Design review of a nanobody against a Heimdallarchaeum Gar1/Naf1 family protein

A methionine in a surface loop, with a lysine beside it and a histidine nearby, marks this site on the target, a Gar1/Naf1 family protein from Heimdallarchaeum. The structures and binding effects described here are computed, so they are plausible estimates and not measurements.

Target sequence: MSAPPIKKLGRFLHISDLGNLIIKSPDKLPKIGSAVVTEKMVHIGVVNDIFGPVKAPYVSVKLKEGAQEYLSPETILYSLQPKKKRKQKKKRFK

Starting nanobody: QVQLQESGGGLVQPGGSLRLSCAASGSVSSIDVMGWYRQVPGKERELVATITTSGLTPFADSARGRFTISRGNAKNTVYLQMNNLKPEDTAVYYCWSLDLGYYPEDTWGQGTQVTVSS

In silico complex, binder last:
Amino acid sequence: MSAPPIKKLGRFLHISDLGNLIIKSPDKLPKIGSAVVTEKMVHIGVVNDIFGPVKAPYVSVKLKEGAQEYLSPETILYSLQPKKKRKQKKKRFK
Amino acid sequence: QVQLQESGGGLVQPGGSLRLSCAASGSVSSIDVMGWYRQVPGKERELVATITTSGLTPFADSARGRFTISRGNAKNTVYLQMNNLKPEDTAVYYCWSLDLGYYPEDTWGQGTQVTVSS
């Protein structure tokens, strides 16, 4: 458990009208905010939404500018879990 | 606000060795992945190797057999030890980092030239 969690997302289904990359039902769901990379470690975007049927959800990836240059139907995508953030606390919880 | 500074490039004969260094500065606390890419003019940048705070990534290139990536004790520095260099290794080598904080963001260094020539 010493490596950051890397989750295979698979190939994308299509790019939405808003320019987001849509992935159907990966075996393991990423967290929103996860970085998305190709198998060549090219950073192409970030997971911004998970939607659709409970048993077969879709993952939406907000693409970086220029990211489509690195994408083809054969490209396999992976997510990197966000680093845990320590709370910087001088305040009490509500 | 991450800056990357490469050093260690130069001219070397075939069969020789070089060690590249890259130091990160600025907002470095959430950098999780660092690595090296190389680019021959007219070609796409290609992955050489990447390393996380926890170890090597599974996506390292076939050049791994001659090249070894490592990370310094402070984890803000990454090294590339290049052994048994060949003319085909001639390229600009770029340091790269990926910040996995609130908003994932990658940063590139300016590059350092490696030339392998008789």

Numbering runs sequentially along each chain, not by an antibody scheme. Every change is in the binder, and the residues named as its contacts are the target's. Each mutant is made from the current lead, initially the starting nanobody, and compared with it.

1. The first mutant combines T to R at position 53, Y to D at position 102 and D to E at position 106. Of the old residues, only D106 in CDR3 has steady contacts, a hydrogen bond to target H43 and a salt bridge to K64. Introduced into the binder, the changes severely compromise predicted affinity. No reliable complex emerges. Longer glutamate may misplace the charge, but its effect is not isolated.

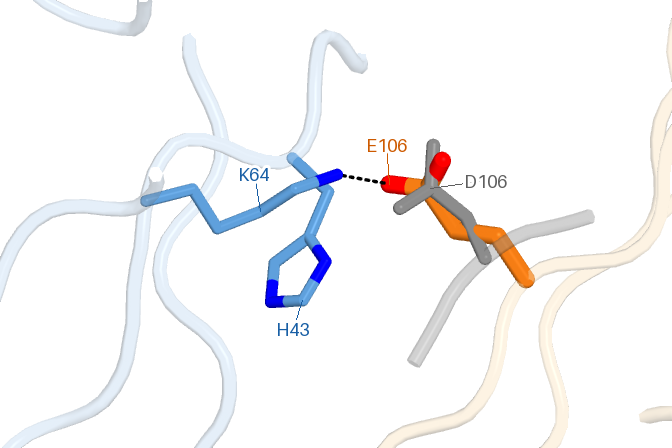
D to E at position 106, with the old side chain gray, the new one orange, and target H43 and K64 blue. Throughout, dashed lines are the polar contacts of just the one model drawn; the text follows the consensus of the predictions, so the two can differ.

2. L to A at position 100 shortens a CDR3 residue that rests on target L80 and shares a backbone hydrogen bond with K83. In this variant, predicted recognition improves, and it becomes the current lead. Alanine keeps the L80 contact without the K83 bond. The binder shifts, so that its T50 bonds to the target K40 backbone and its P58 meets K40 and M41. The smaller side chain may permit better seating.

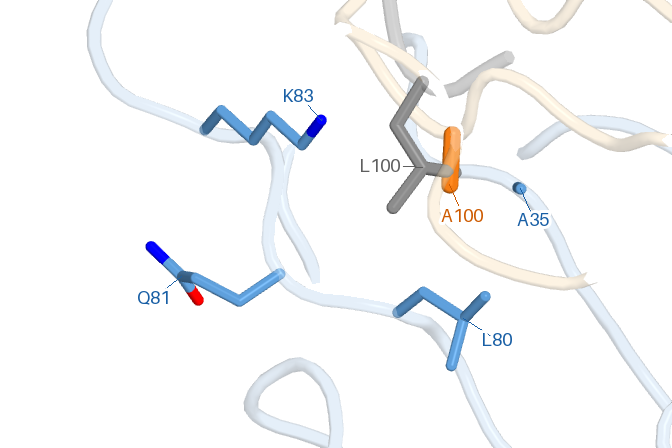
L to A at position 100, with target A35, L80, Q81 and K83.

3. This mutant carries T to L at position 52, L to Q at position 98 and A to L at position 100. The old residues respectively graze target A3, lie against H43 and contact L80. Per the model, the set probably lowers affinity sharply. Docking is uncertain, and added bulk or lost hydrophobic packing could each be responsible.

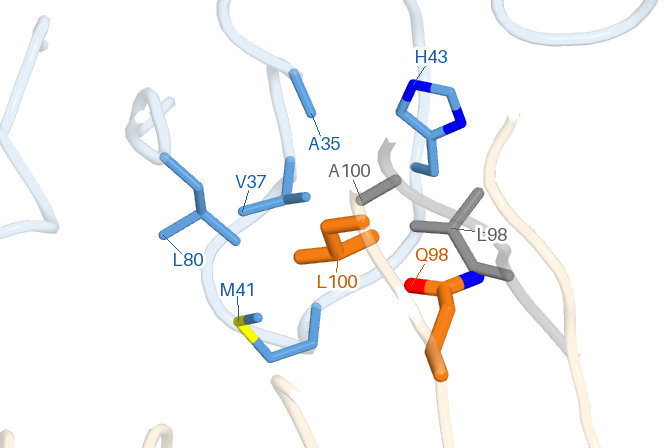
A to L at position 100 and L to Q at position 98, with target M41, H43 and L80.

4. T to N at position 53 replaces a CDR2 residue that just brushes target P4. The change is predicted to be neutral and is not kept. Asparagine brushes A3 instead, suggesting that either small polar side chain suits this peripheral spot.

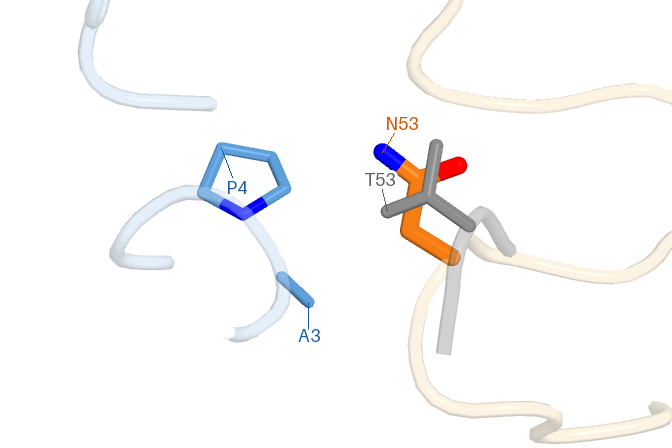
T to N at position 53, with target A3 and P4.

5. V to I at position 28 accompanies A to L at position 100 and Y to D at position 102. The valine has no steady partner, the alanine contacts target L80, and the tyrosine lies against K31 and P82. Together, the changes compromise predicted affinity. Leucine reaches P4 as well as L80 and aspartate pairs with K85, but the binder shifts and its T50 loses the bond to target K40. The new salt bridge apparently cannot offset the losses.

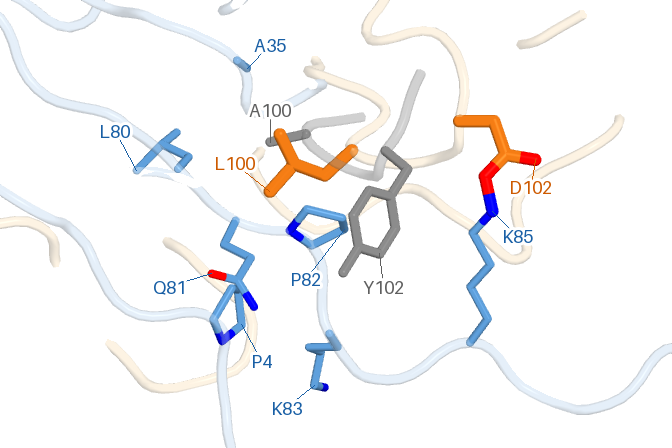
A to L at position 100 and Y to D at position 102, with target P4, L80, P82 and K85.

6. The changes are T to I at position 50, P to L at position 58 and Y to P at position 103. The threonine bonds to the target K40 backbone and touches M41, the proline contacts both, and the tyrosine grazes G33. Modelled recognition is far poorer than in the current lead, with no dependable placement. Losing the threonine hydroxyl is one possible cause, and a proline constraining CDR3 is another.

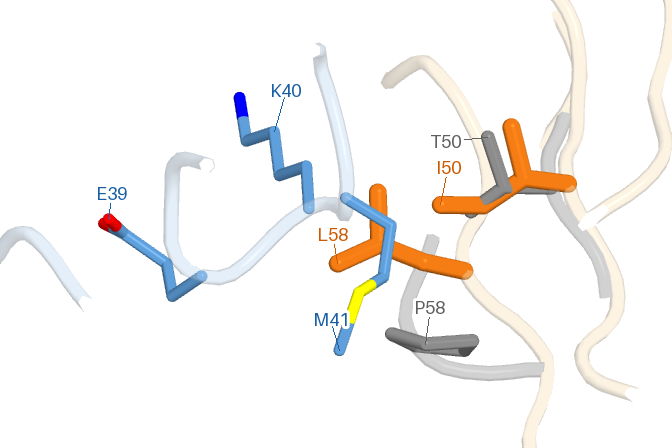
P to L at position 58 and T to I at position 50, overlaid on the current lead's pose beside target E39, K40 and M41.

7. A to L at position 100 and Y to D at position 102 now join D to E at position 106. The alanine touches target L80, the tyrosine K31 and P82, and the aspartate H43 and K64. The model indicates a large drop in affinity. In a shifted complex, leucine contacts A35, H43 and L80, while neither new acid finds a steady partner. The milder loss in mutant 5 casts suspicion on the glutamate, although position 28 also differs.

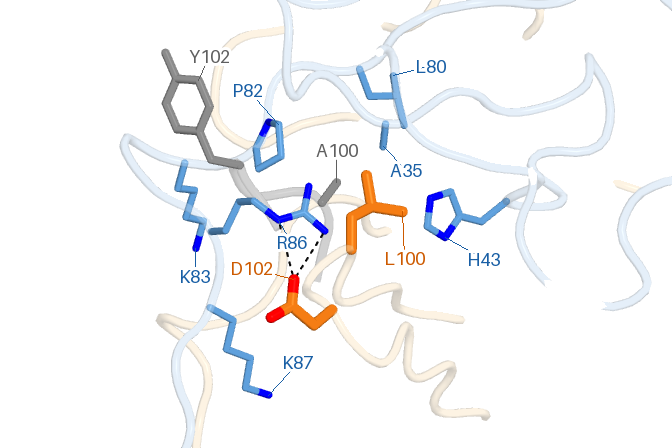
A to L at position 100 and Y to D at position 102, with target A35, H43, L80 and P82.

8. A to Y at position 100 puts an aromatic ring where a methyl group meets target L80. The prediction is a much worse binder. The model cannot place it with confidence, plausibly because there is too little room for the ring.

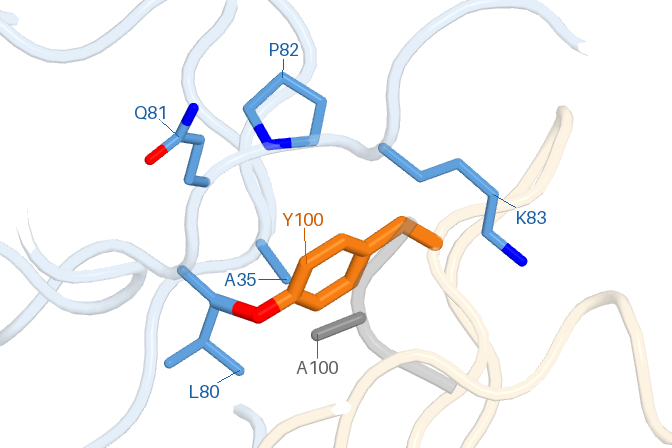
A to Y at position 100, with target A35, L80 and P82.

9. L to K at position 56 adds charge at a CDR2 site with no steady target contact. Computed affinity is conserved, and the current lead stays. Lysine also finds no partner, so despite small contact differences elsewhere, this position probably contributes little.

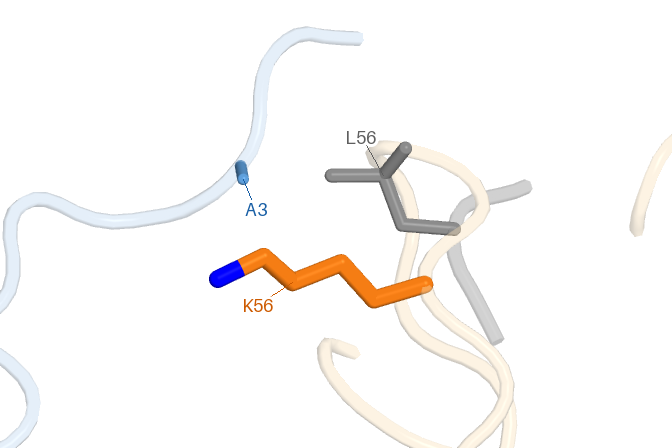
L to K at position 56, with target A3.

10. This mutant has D to G at position 32, Y to T at position 102 and D to N at position 106. Binder D32 touches target P4 and pairs with K83, the tyrosine contacts K31 and P82, and binder D106 engages H43 and K64. Predicted recognition falls far below that of the current lead, and no trustworthy complex forms. Removing acids that face target lysines is a likely cost, though inseparable from the loss of the ring.

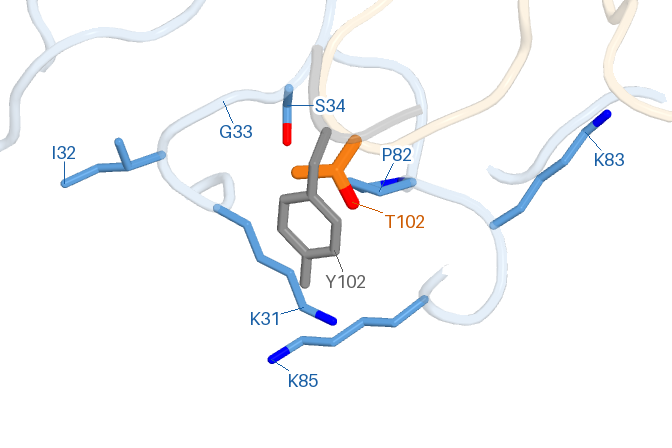
Y to T at position 102, overlaid on the current lead's pose near target K31, G33 and P82.

11. Y to M at position 103 replaces a CDR3 ring that only skims target G33. Per the model, this probably lowers affinity. Methionine makes no steady contact, binder Y102 loses target K31, and binder P58 loses target M41. The ring may therefore help to position its neighbours.

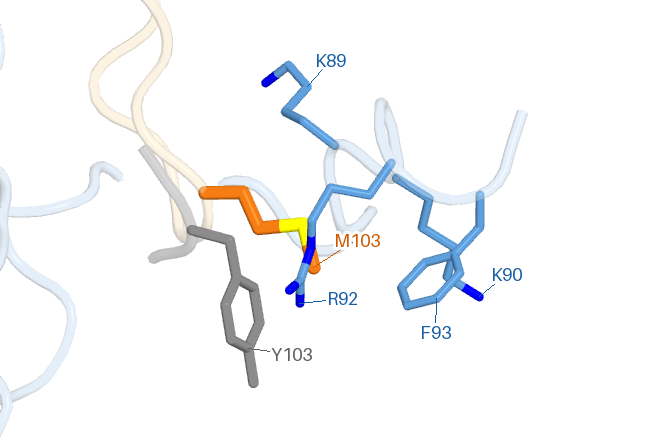
Y to M at position 103, with target K89, K90, R92 and F93.

12. L to A at position 98 trims the CDR3 side chain lying against target H43. The result is expected to bind much more weakly. No convincing arrangement is found, which suggests that leucine fills space beside the histidine that alanine cannot.

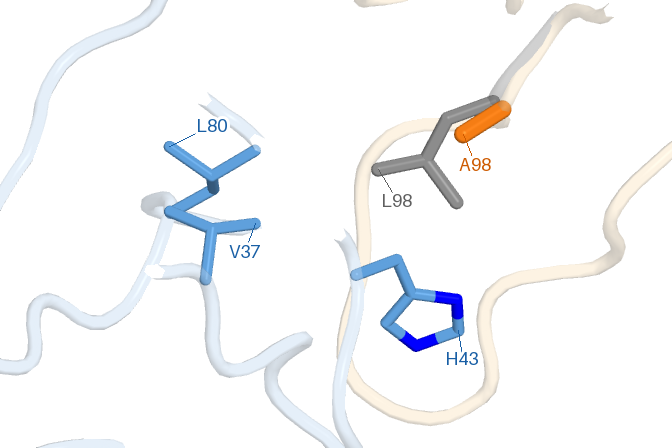
L to A at position 98, overlaid on the current lead's pose with target V37, H43 and L80.

13. S to G at position 30 comes with T to K at position 50 and L to W at position 56. Only the threonine has steady contacts, with the target K40 backbone and M41. Introduced together, the changes greatly reduce predicted affinity and leave the docking unresolved. A long cation near target K40 is a plausible problem, but the other changes may contribute.

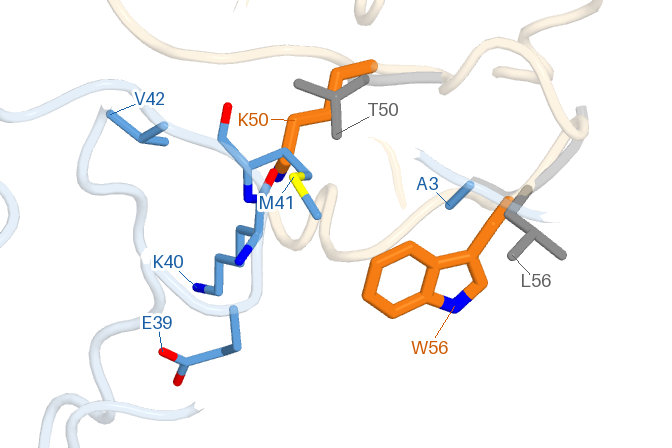
T to K at position 50 and L to W at position 56, overlaid on the current lead's pose with target A3, K40 and M41.

14. S to T at position 29 comes with T to N at position 53 and P to Y at position 58. The serine grazes target K83, the threonine grazes P4, and the proline rests on K40 and M41. Predicted recognition is greatly improved, and this mutant becomes the current lead. Tyrosine spans E39, K40 and M41, and the backbone of binder F59 gains a hydrogen bond to target K40, although binder R64 brings a like charge near that lysine. Positions 29 and 53 still make only glancing contacts. The ring's broader packing is the likeliest explanation, but it is not tested alone.

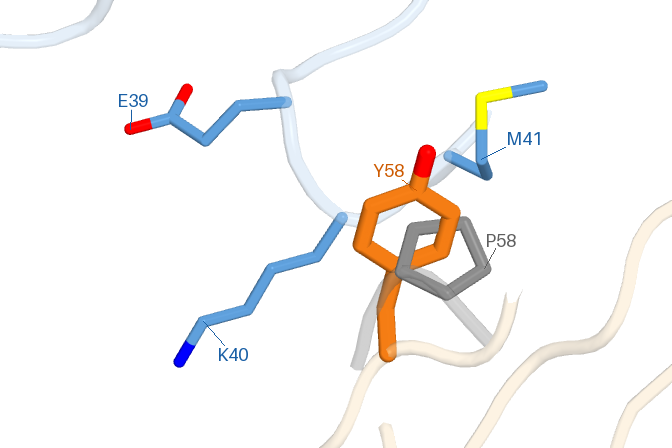
P to Y at position 58, with target E39, K40 and M41.

15. D to H at position 106 replaces the acid that bonds to target H43 and pairs with K64. According to the model, affinity probably falls steeply. No reliable complex remains, presumably because histidine is bulkier and lacks the negative charge for the salt bridge.

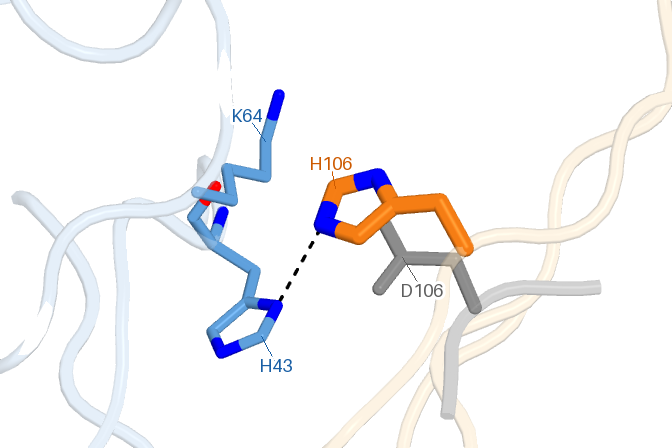
D to H at position 106, with target H43 and K64.

16. G to K at position 101 adds a side chain where CDR3 lightly touches target G33 and P82. The prediction is a better binder, which becomes the current lead. Lysine lies against target K85, and binder P104 gains contact with target H43. Since both lysines are positive, the benefit probably comes from packing or loop shape.

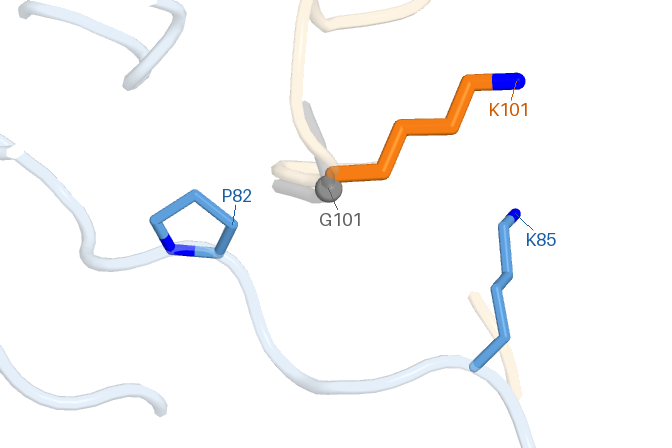
G to K at position 101, with target P82 and K85.

17. A to L at position 100, now made alone, restores the starting residue where alanine touches target L80. Back in the binder, leucine compromises computed affinity. It keeps L80 and regains the backbone bond to K83, but binder Y102 loses target K31 and P82, and binder Y103 loses its backbone bond to target G33. Extra bulk here seems to unseat the following stretch of CDR3.

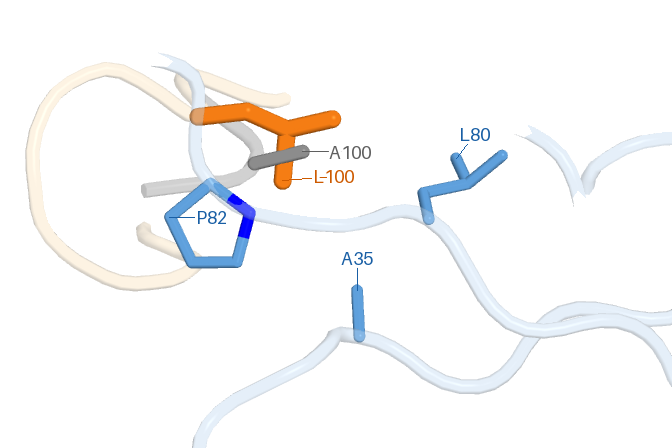
A to L at position 100, with target A35, L80 and P82.

18. V to E at position 33 alters a CDR1 residue that sits against target M41. In this variant, predicted recognition is far poorer than in the current lead. The model finds no secure placement, probably because a charged group is costly to bury against methionine.

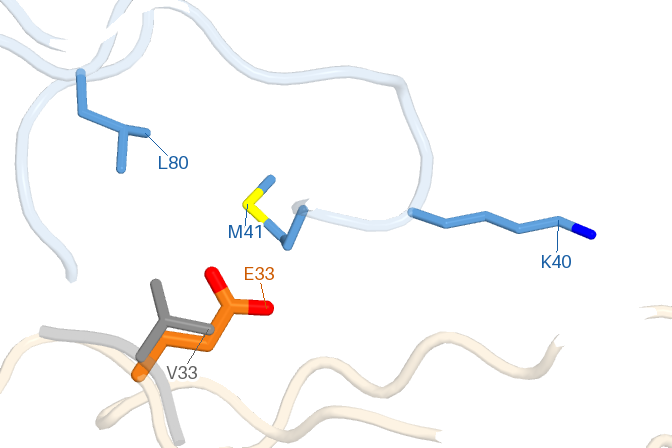
V to E at position 33, overlaid on the current lead's pose with target K40, M41 and L80.

19. F to Y at position 59 adds a hydroxyl to a CDR2 residue whose backbone bonds to target K40. Per the model, affinity is probably unaltered, and phenylalanine stays. The bond persists, as expected of a main-chain contact.

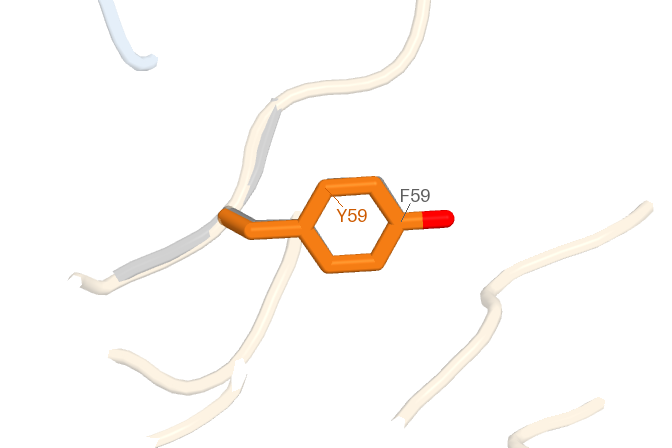
F to Y at position 59, with no target residue near enough to draw.

The best design overall is mutant 16, predicted to bind far better than the starting nanobody. It carries S to T at position 29, T to N at position 53, P to Y at position 58, L to A at position 100 and G to K at position 101.

Final sequence: QVQLQESGGGLVQPGGSLRLSCAASGSVTSIDVMGWYRQVPGKERELVATITNSGLTYFADSARGRFTISRGNAKNTVYLQMNNLKPEDTAVYYCWSLDAKYYPEDTWGQGTQVTVSS

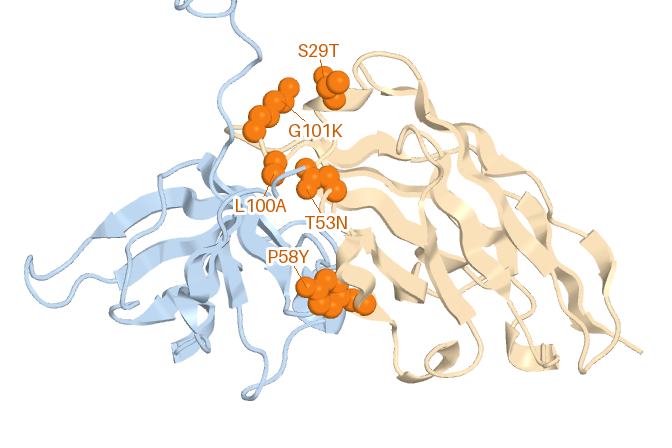
The final complex, with the target pale blue, the binder pale orange and side chains that differ from the start as orange spheres.

The predictions favor a binder that surrounds target K40 and M41 with uncharged packing residues: valine at position 33, threonine at 50 with its hydrogen bond to the target backbone, and probably tyrosine at 58. At target H43 and K64, they favor leucine at position 98 and aspartate at 106. Binder D32, D61 and D99 add salt bridges to target K83, K40 and K85 respectively, though none is tested alone. Along CDR3, the preferred pattern is a small alanine at 100 against target L80, lysine at 101, and tyrosines at 102 and 103 near target K31 and G33.

Asparagine at position 53, lysine at 56 and tyrosine at 59 each appear neutral. The predictions argue against bulk at position 100, an acid at 33, a shortened side chain at 98 and loss of the ring at 103. Every mutant that replaces binder T50, Y102 or D106 is also predicted to bind worse, although among these only histidine at 106 is tested in isolation.